The target is an Lcl C-terminal domain-containing protein from Pseudoalteromonas, or possibly one domain of it, and the binder is a helical miniprotein of 76 residues.

Target sequence: MKLIKLFSMLSLFISQISMAQTCYDADLVATTPSSRFVQSDNGTVEDQLTGLMWMRCSIGQTYNSTTKACDNEAQQVTWQQALKTAKSTTFADFSDWHLPDYKQLASIVERQCVDPAVNAVLFPNTLAENYWSSTSSIDKADHAWAYAFYSGKNNLKNKNADVYLRLVRFAK

Starting binder: SIKKLIKFVDKLIEKQKKIAKKGSPKQKLLARKAIIILKRMKKILKKAEKNGASEDDRDEFDNLFEDFFDILEEAA

Folding the sequences together gives this model.
């Protein structure tokens, strides 16, 4: 029992170490400075520049107001499942969450960071992977736009691929 | 061949690692982004060599290739 517990704790430490972000904030100007946002203990942040309110955690994670972290594993779903999840989600006493469109999702990309390309104080435990937008591709009907938070680049993904998501609402 | 592409990607990774150690802050950031992209490209190439590439693998490789060229253009 104690030996198994120690091995489990060691695995958790190794996993956390392997998820290190790199930011160049000392020499580069942030594109999503924390001062632009109003943080709330209910797991939301309001972007004062765009008037958008974001979930701090990826879908599948749980916001911990004590640690300011997003606990548990994030979910990956198909594009249609992502849209359905948004429509059925009630969170922080709001039920008007939606899957961000391409421009909305771009607004939270942190250009001075990689792995992930996000302000991790605002959006803790964000996966350095693709996140769905609601924007369908004009040229490829079976594809939709995502953002790759490993680099901050927009990507086309097949709608049947399993991809992460973060929900947004208009703050009003 | 896929083996030749993997070797070429490995050479690109090593070049970017040198820049990530010695460059300006912007060059270090772009080199770090490039290393991430190249490692993901290599993973897809290794999968393709062993098992062939799915349509999703080819889509992701094309996205990574475009991202890498955008990084090189920004660095120029």
């Amino acid at each position: 029992m104690k030996l198994i517990k120690l091995f489990s704790m060691l695995s958790l430490f190794i996993s956390q170490i392997s998820m290190a972000q790199t930011c160049y904030d000392a020499d580069l100007v942030a594109t999503t400075p924390s001062s632009r946002f109003v943080q709330s203990d209910n797991g939301t942040v309001e972007d004062q520049l765009t008037g958008l309110m974001w979930m701090r955690c990826s879908i599948g994670q749980t916001y911990n107001s004590t640690t300011k972290a997003c606990d548990n594993e994030a979910q990956q779903v198909t594009w249609q499942q992502a849209l359905k999840t948004a429509k059925s989600t009630t969170f922080a006493d709001f039920s008007d969450w939606h899957l961000p469109d391409y421009k909305q999702l771009a607004s939270i990309v942190e250009r001075q960071c990689v792995d992930p390309a996000v302000n991790a104080v605002l959006f803790p435990n964000t996966l350095a992977e693709n996140y769905w937008s609601s924007t369908s591709s004009i040229d490829k009907a079976d594809h939709a736009w995502a953002y790759a938070f490993y680099s901050g680049k927009n990507n086309l993904k097949n709608k049947n691929a399993d991809v992460y998501l973060r929900l947004v609402r208009f703050a009003k | 061949s896929i083996k030749k592409l993997i070797k070429f990607v490995d050479k690109l990774i090593e070049k970017q690692k040198k820049i990530a150690k010695k460059g300006s802050p912007k060059q270090k950031l772009l080199a770090r982004k490039a290393i991430i992209i190249l490692k993901r490209m290599k993973k897809i190439l290794k999968k393709a060599e062993k098992n062939g590439a799915s349509e999703d693998d080819r889509d992701e490789f094309d996205n990574l290739f475009e991202d890498f060229f955008d990084i090189l253009e920004e660095a120029a």

The site combines target loops carrying Tyr24, Leu28, Val114, Glu129 and Tyr150 with a largely polar strand running from Lys153 to Asn158. The binder meets it with helices 2 and 3. Every structure and every effect on binding described here is computed rather than measured. Each variant is built on, and compared with, the best design so far, called the working design.

## Variant 1

Q: What does D67Q do in the binder's helix 3?

A: Predicted affinity rises sharply, and this becomes the working design. Asp67 hydrogen-bonds to target Ser151 and rests against Lys153, while Gln67 keeps the Lys153 contact and bonds to target Asn155. The longer, neutral amide may suit this strand better. The binder also shifts, however, with its Pro25 reaching target Leu28 and its Lys33 bonding to the backbone of target Arg111, so the gain need not be local.

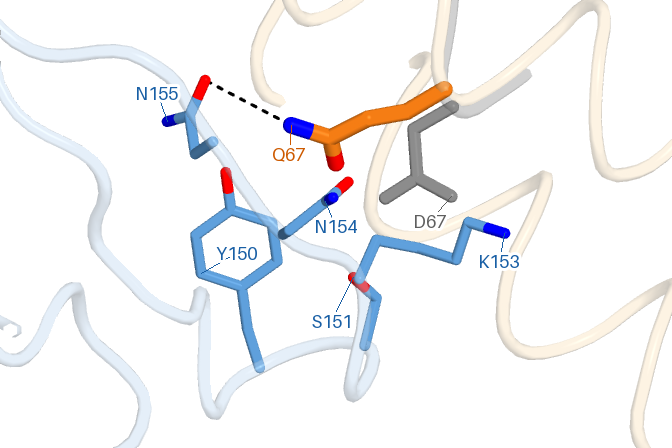
D67Q, with the old side chain in gray, the new one in orange, and target residues including Ser151, Lys153 and Asn155 in blue. These views use one predicted model apiece and draw its polar contacts as dashes; some don't hold up in repeat predictions, and the text doesn't count them.

## Variant 2

Q: How does K33Y fare in helix 2?

A: It comes out far behind in the prediction. Binder Lys33 lies against target Val114 and hydrogen-bonds to the backbone of Arg111 and Ser151. With tyrosine, the binder cannot be placed reliably, perhaps because a rigid ring cannot mimic a flexible amine bridging two loops.

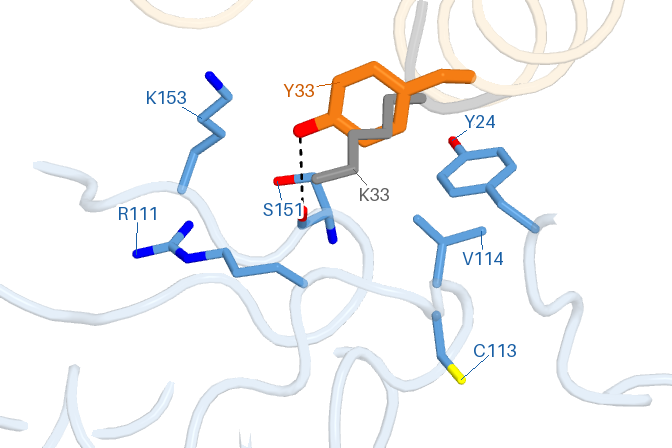
K33Y beside target Arg111, Val114 and Ser151.

## Variant 3

Q: What follows from D59Y in helix 3?

A: Predicted affinity falls. Asp59 hydrogen-bonds to target His143, whereas Tyr59 leans on target Lys140, His143 and Leu156 in a shifted pose. The broader contact apparently does not make up for the lost bond or the movement.

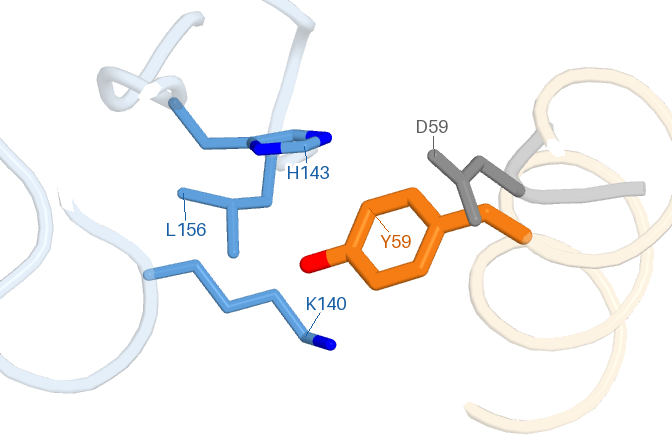
D59Y near target Lys140, His143 and Leu156.

## Variant 4

Q: What about the combination P25R/K28V/D59Y?

A: This is expected to be a much weaker binder. In the working design, Pro25 touches target Asp27 and Leu28, and Lys28 lies against target Tyr24. The variant has no dependable pose. D59Y is unfavorable alone, and the helix 2 substitutions probably add to the cost, though their shares cannot be separated.

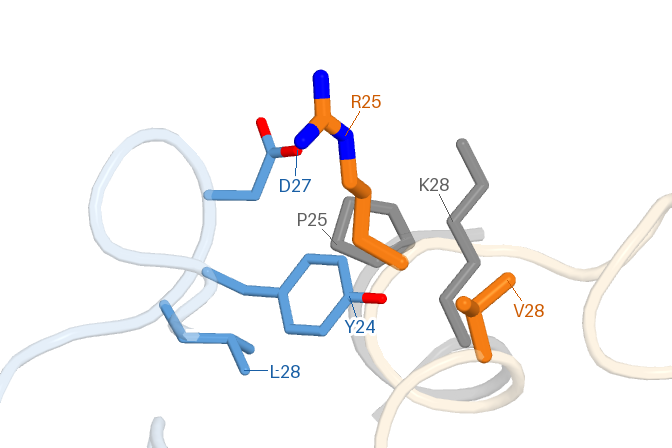
P25R and K28V with target Tyr24, Asp27 and Leu28.

## Variant 5

Q: What happens when R40K exchanges one positive side chain for another in helix 2?

A: Predicted affinity is lower. Lys40 keeps the salt bridge to target Glu129 and the contact with Tyr150, but lacks arginine's hydrogen bond to the backbone of target Ala128, and the binder moves. This suggests that arginine's branched, hydrogen-bonding tip matters beyond its charge.

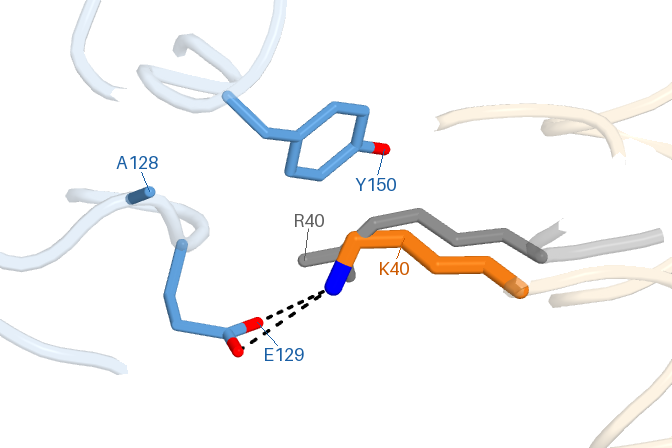
R40K beside target Ala128, Glu129 and Tyr150.

## Variant 6

Q: How does L29F/I36A/R40K, all along helix 2, compare?

A: The modelled interface deteriorates badly, leaving no trustworthy pose. Binder Leu29 had nestled among target Tyr24, Leu28 and Gln112, and binder Ile36 against target Val114, Asp115 and Tyr150. Phenylalanine may crowd the first patch and alanine underfill the second, but neither is isolated, and R40K carries its own penalty.

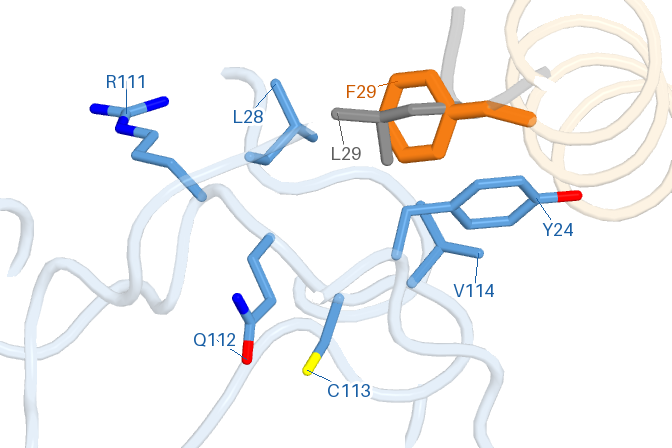
L29F among target Tyr24, Leu28 and Gln112.

## Variant 7

Q: What comes of P25A/K26L/I36V in the same helix?

A: It comes out ahead in the prediction, and all three substitutions join D67Q in the working design. Ala25 and Val36 keep their predecessors' partners, while Leu26 settles against target Leu28, which Lys26 only grazed. That nonpolar contact is a plausible source of the gain, but the substitutions arrive together and the pose shifts, so none can claim the credit.

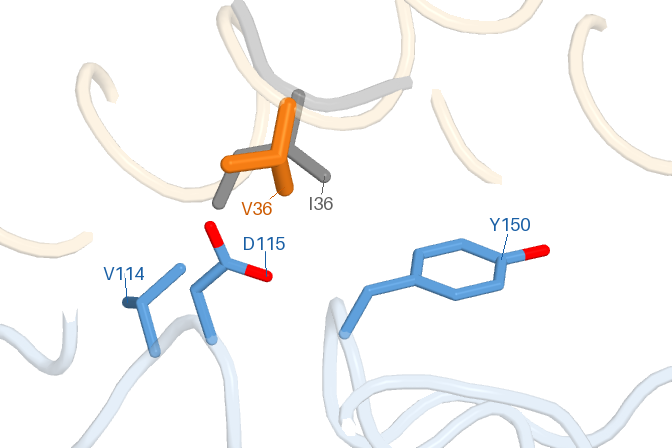
I36V with target Val114, Asp115 and Tyr150.

## Variant 8

Q: What does L29Q do in helix 2?

A: Predicted affinity falls steeply. Leucine's fit against target Tyr24, Leu28 and Gln112 gives way to an uncertain pose. Glutamine is similar in size but polar, and is probably a poor match for this largely nonpolar patch.

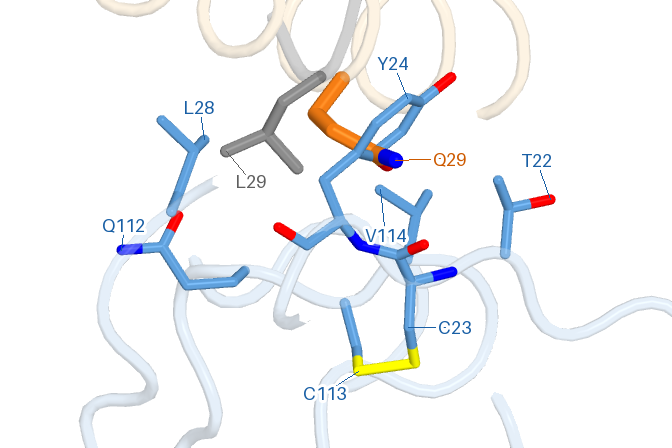
L29Q, laid onto the earlier design's pose, near target Tyr24, Leu28 and Gln112.

## Variant 9

Q: How does L64W in helix 3 turn out?

A: A much weaker binder is expected. Leu64 rests on target Tyr150, and Trp64 extends that contact to Ala148 and Asn155. Binder Asn63, however, loses its hydrogen bond to the backbone of target Leu156. The bulky ring may disturb how helix 3 sits along the strand, despite new polar contacts elsewhere.

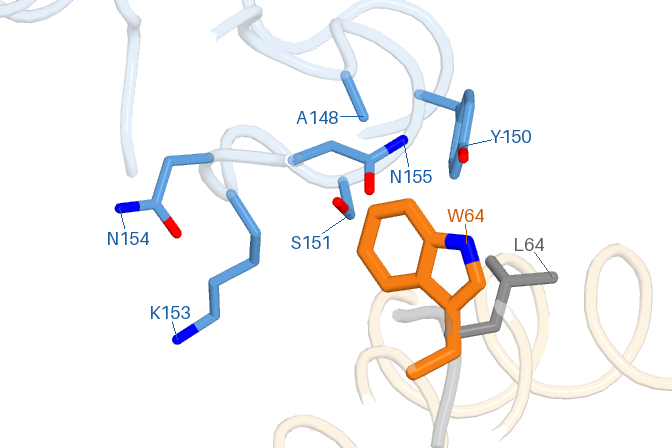
L64W beside target Ala148, Tyr150 and Asn155.

## Variant 10

Q: What is the effect of L5M/I6L/L29A?

A: Predicted affinity is far lower, and no reliable pose emerges. Binder Leu5 and Ile6, in helix 1, have no steady contact with the target. Suspicion therefore falls on Ala29, probably too small to fill leucine's place by target Tyr24 and Leu28, although the other substitutions could affect the binder's own fold.

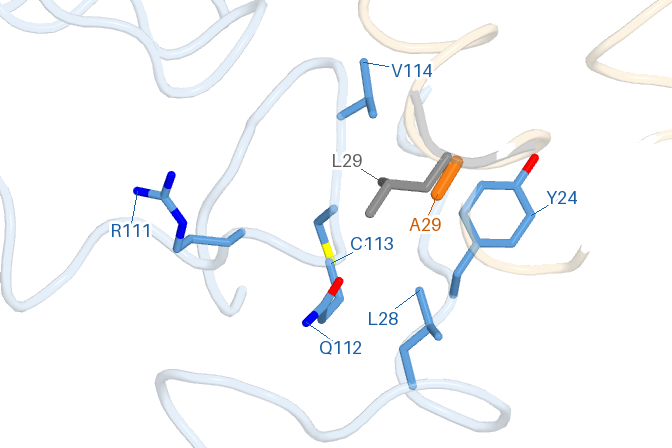
L29A, laid onto the earlier design's pose, with target Tyr24, Leu28 and Gln112.

## Variant 11

Q: What happens with D70G in helix 3?

A: Predicted affinity is essentially unchanged, and the working design stays. Asp70 only brushes target Lys153, and glycine makes no lasting contact, so there seems to be little to lose here.

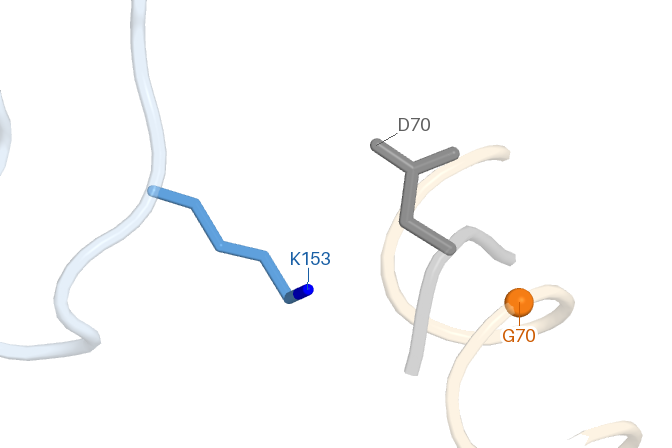
D70G near target Lys153.

## Variant 12

Q: How does L29H compare?

A: It lands far behind in the prediction. Leucine's contacts with target Tyr24, Leu28 and Gln112 again give way to an unsettled pose. Histidine is flatter and more polar, and together with the other replacements it suggests that this patch favors both leucine's shape and its nonpolar character.

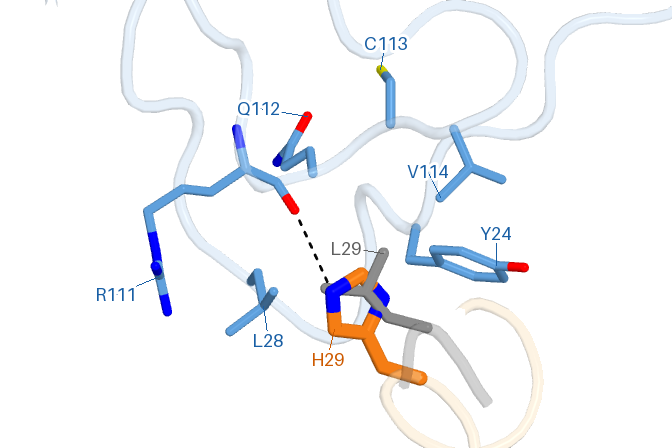
L29H among target Tyr24, Leu28 and Gln112.

## Variant 13

Q: What does R32K do in helix 2?

A: The prediction is about level, so the substitution is not kept. Arg32 lies against target Tyr24, and Lys32 does likewise while also reaching Thr22. Unlike binder Arg40, this arginine makes no hydrogen bond to the target, which may be why lysine can stand in.

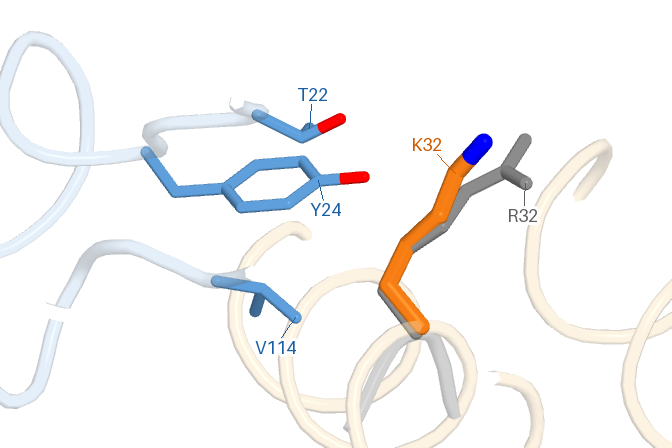
R32K with target Thr22, Tyr24 and Val114.

## Variant 14

Q: How does K28I/K33M/L64D fare across helices 2 and 3?

A: The modelled interface deteriorates greatly. Binder Ile28 still touches target Tyr24. Met33 contacts target Val114 and Lys153 but cannot make lysine's bonds to the target backbone, and Asp64 replaces nonpolar contact with target Tyr150 by a hydrogen bond. Losing the Lys33 bonds would fit the K33Y result, though any of the three may contribute.

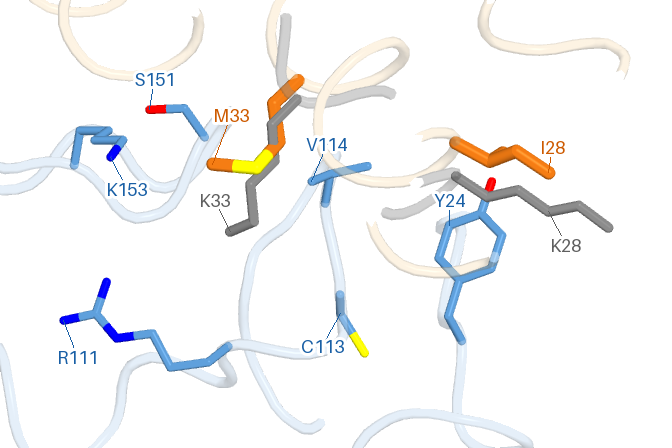
K33M and K28I near target Tyr24, Arg111, Val114 and Ser151.

## Variant 15

Q: What follows from K17E/A20L/I37L?

A: Predicted affinity hardly moves, and the working design stands. In helix 1, Glu17 makes no steady target contact and Leu20 just skims target Tyr24. In helix 2, Leu37 keeps isoleucine's contact with target Ser151 and adds Tyr150, with no evident net benefit.

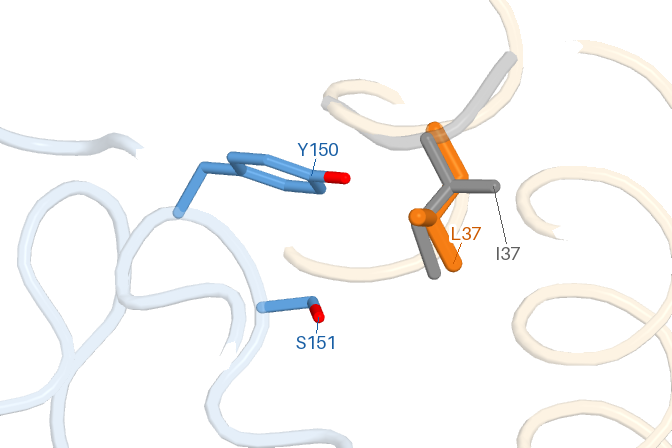
I37L beside target Tyr150 and Ser151.

## Variant 16

Q: What comes of A25K/E60M/L64E?

A: It roughly ties in the prediction and is not carried forward. Lys25 gains a salt bridge to target Asp27. Met60 gives up glutamate's salt bridge to target Lys157 and bond to Asn155, while Glu64 bonds to target Tyr150 and Asn155 and still lies against Tyr150. Gains and losses may cancel, but a charge at binder position 64 is evidently tolerable in this combination.

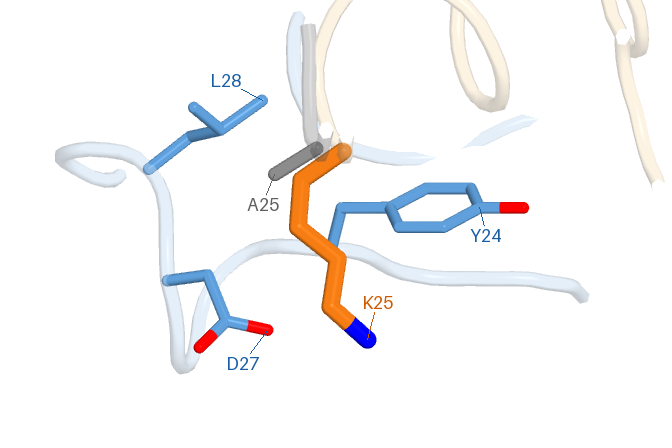
A25K with target Tyr24, Asp27 and Leu28.

## What this target wants

The best design is variant 7, carrying P25A/K26L/I36V/D67Q. Its predicted affinity is far higher than the starting binder's, and its interface is modelled with confidence.

Final binder: SIKKLIKFVDKLIEKQKKIAKKGSALQKLLARKAIVILKRMKKILKKAEKNGASEDDRDEFDNLFEQFFDILEEAA

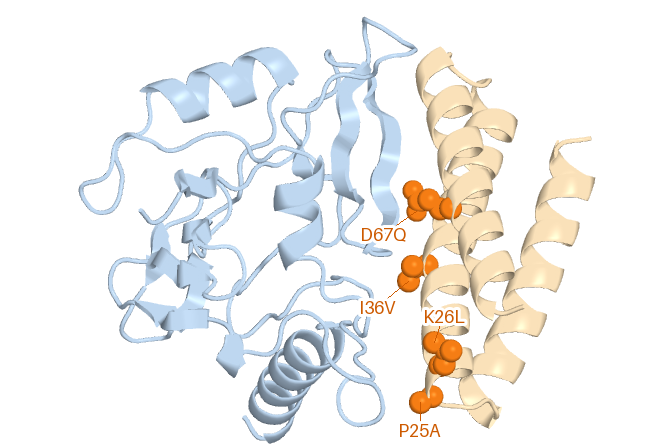
The whole final complex, with the target in pale blue, the binder in pale orange and the side chains that differ from the start as orange spheres.

On helix 2, the predictions favor leucine at position 29, against target Tyr24 and Leu28, and an aliphatic residue such as valine at 36, against target Val114 and Tyr150. Leucine at 26 may extend the nonpolar contact. They also favor two basic side chains that bond to the target's backbone: Lys33, reaching Arg111 and Ser151, and Arg40, reaching Ala128 while pairing with Glu129.

On helix 3, they favor glutamine over aspartate at 67, the clearest single gain. In the final complex it lies against target Lys153 and bonds to Tyr150 and Ser151. A medium-sized side chain at 64 suits target Tyr150, while binder Glu60 and Asn63 supply polar contacts to the strand. Position 32 accepts lysine, and position 70 needs no side chain.

The predictions argue against replacing binder Leu29 or Lys33, shortening Arg40 to lysine, and placing large aromatic rings at 59 or 64, where touching more of the target comes with lower predicted affinity.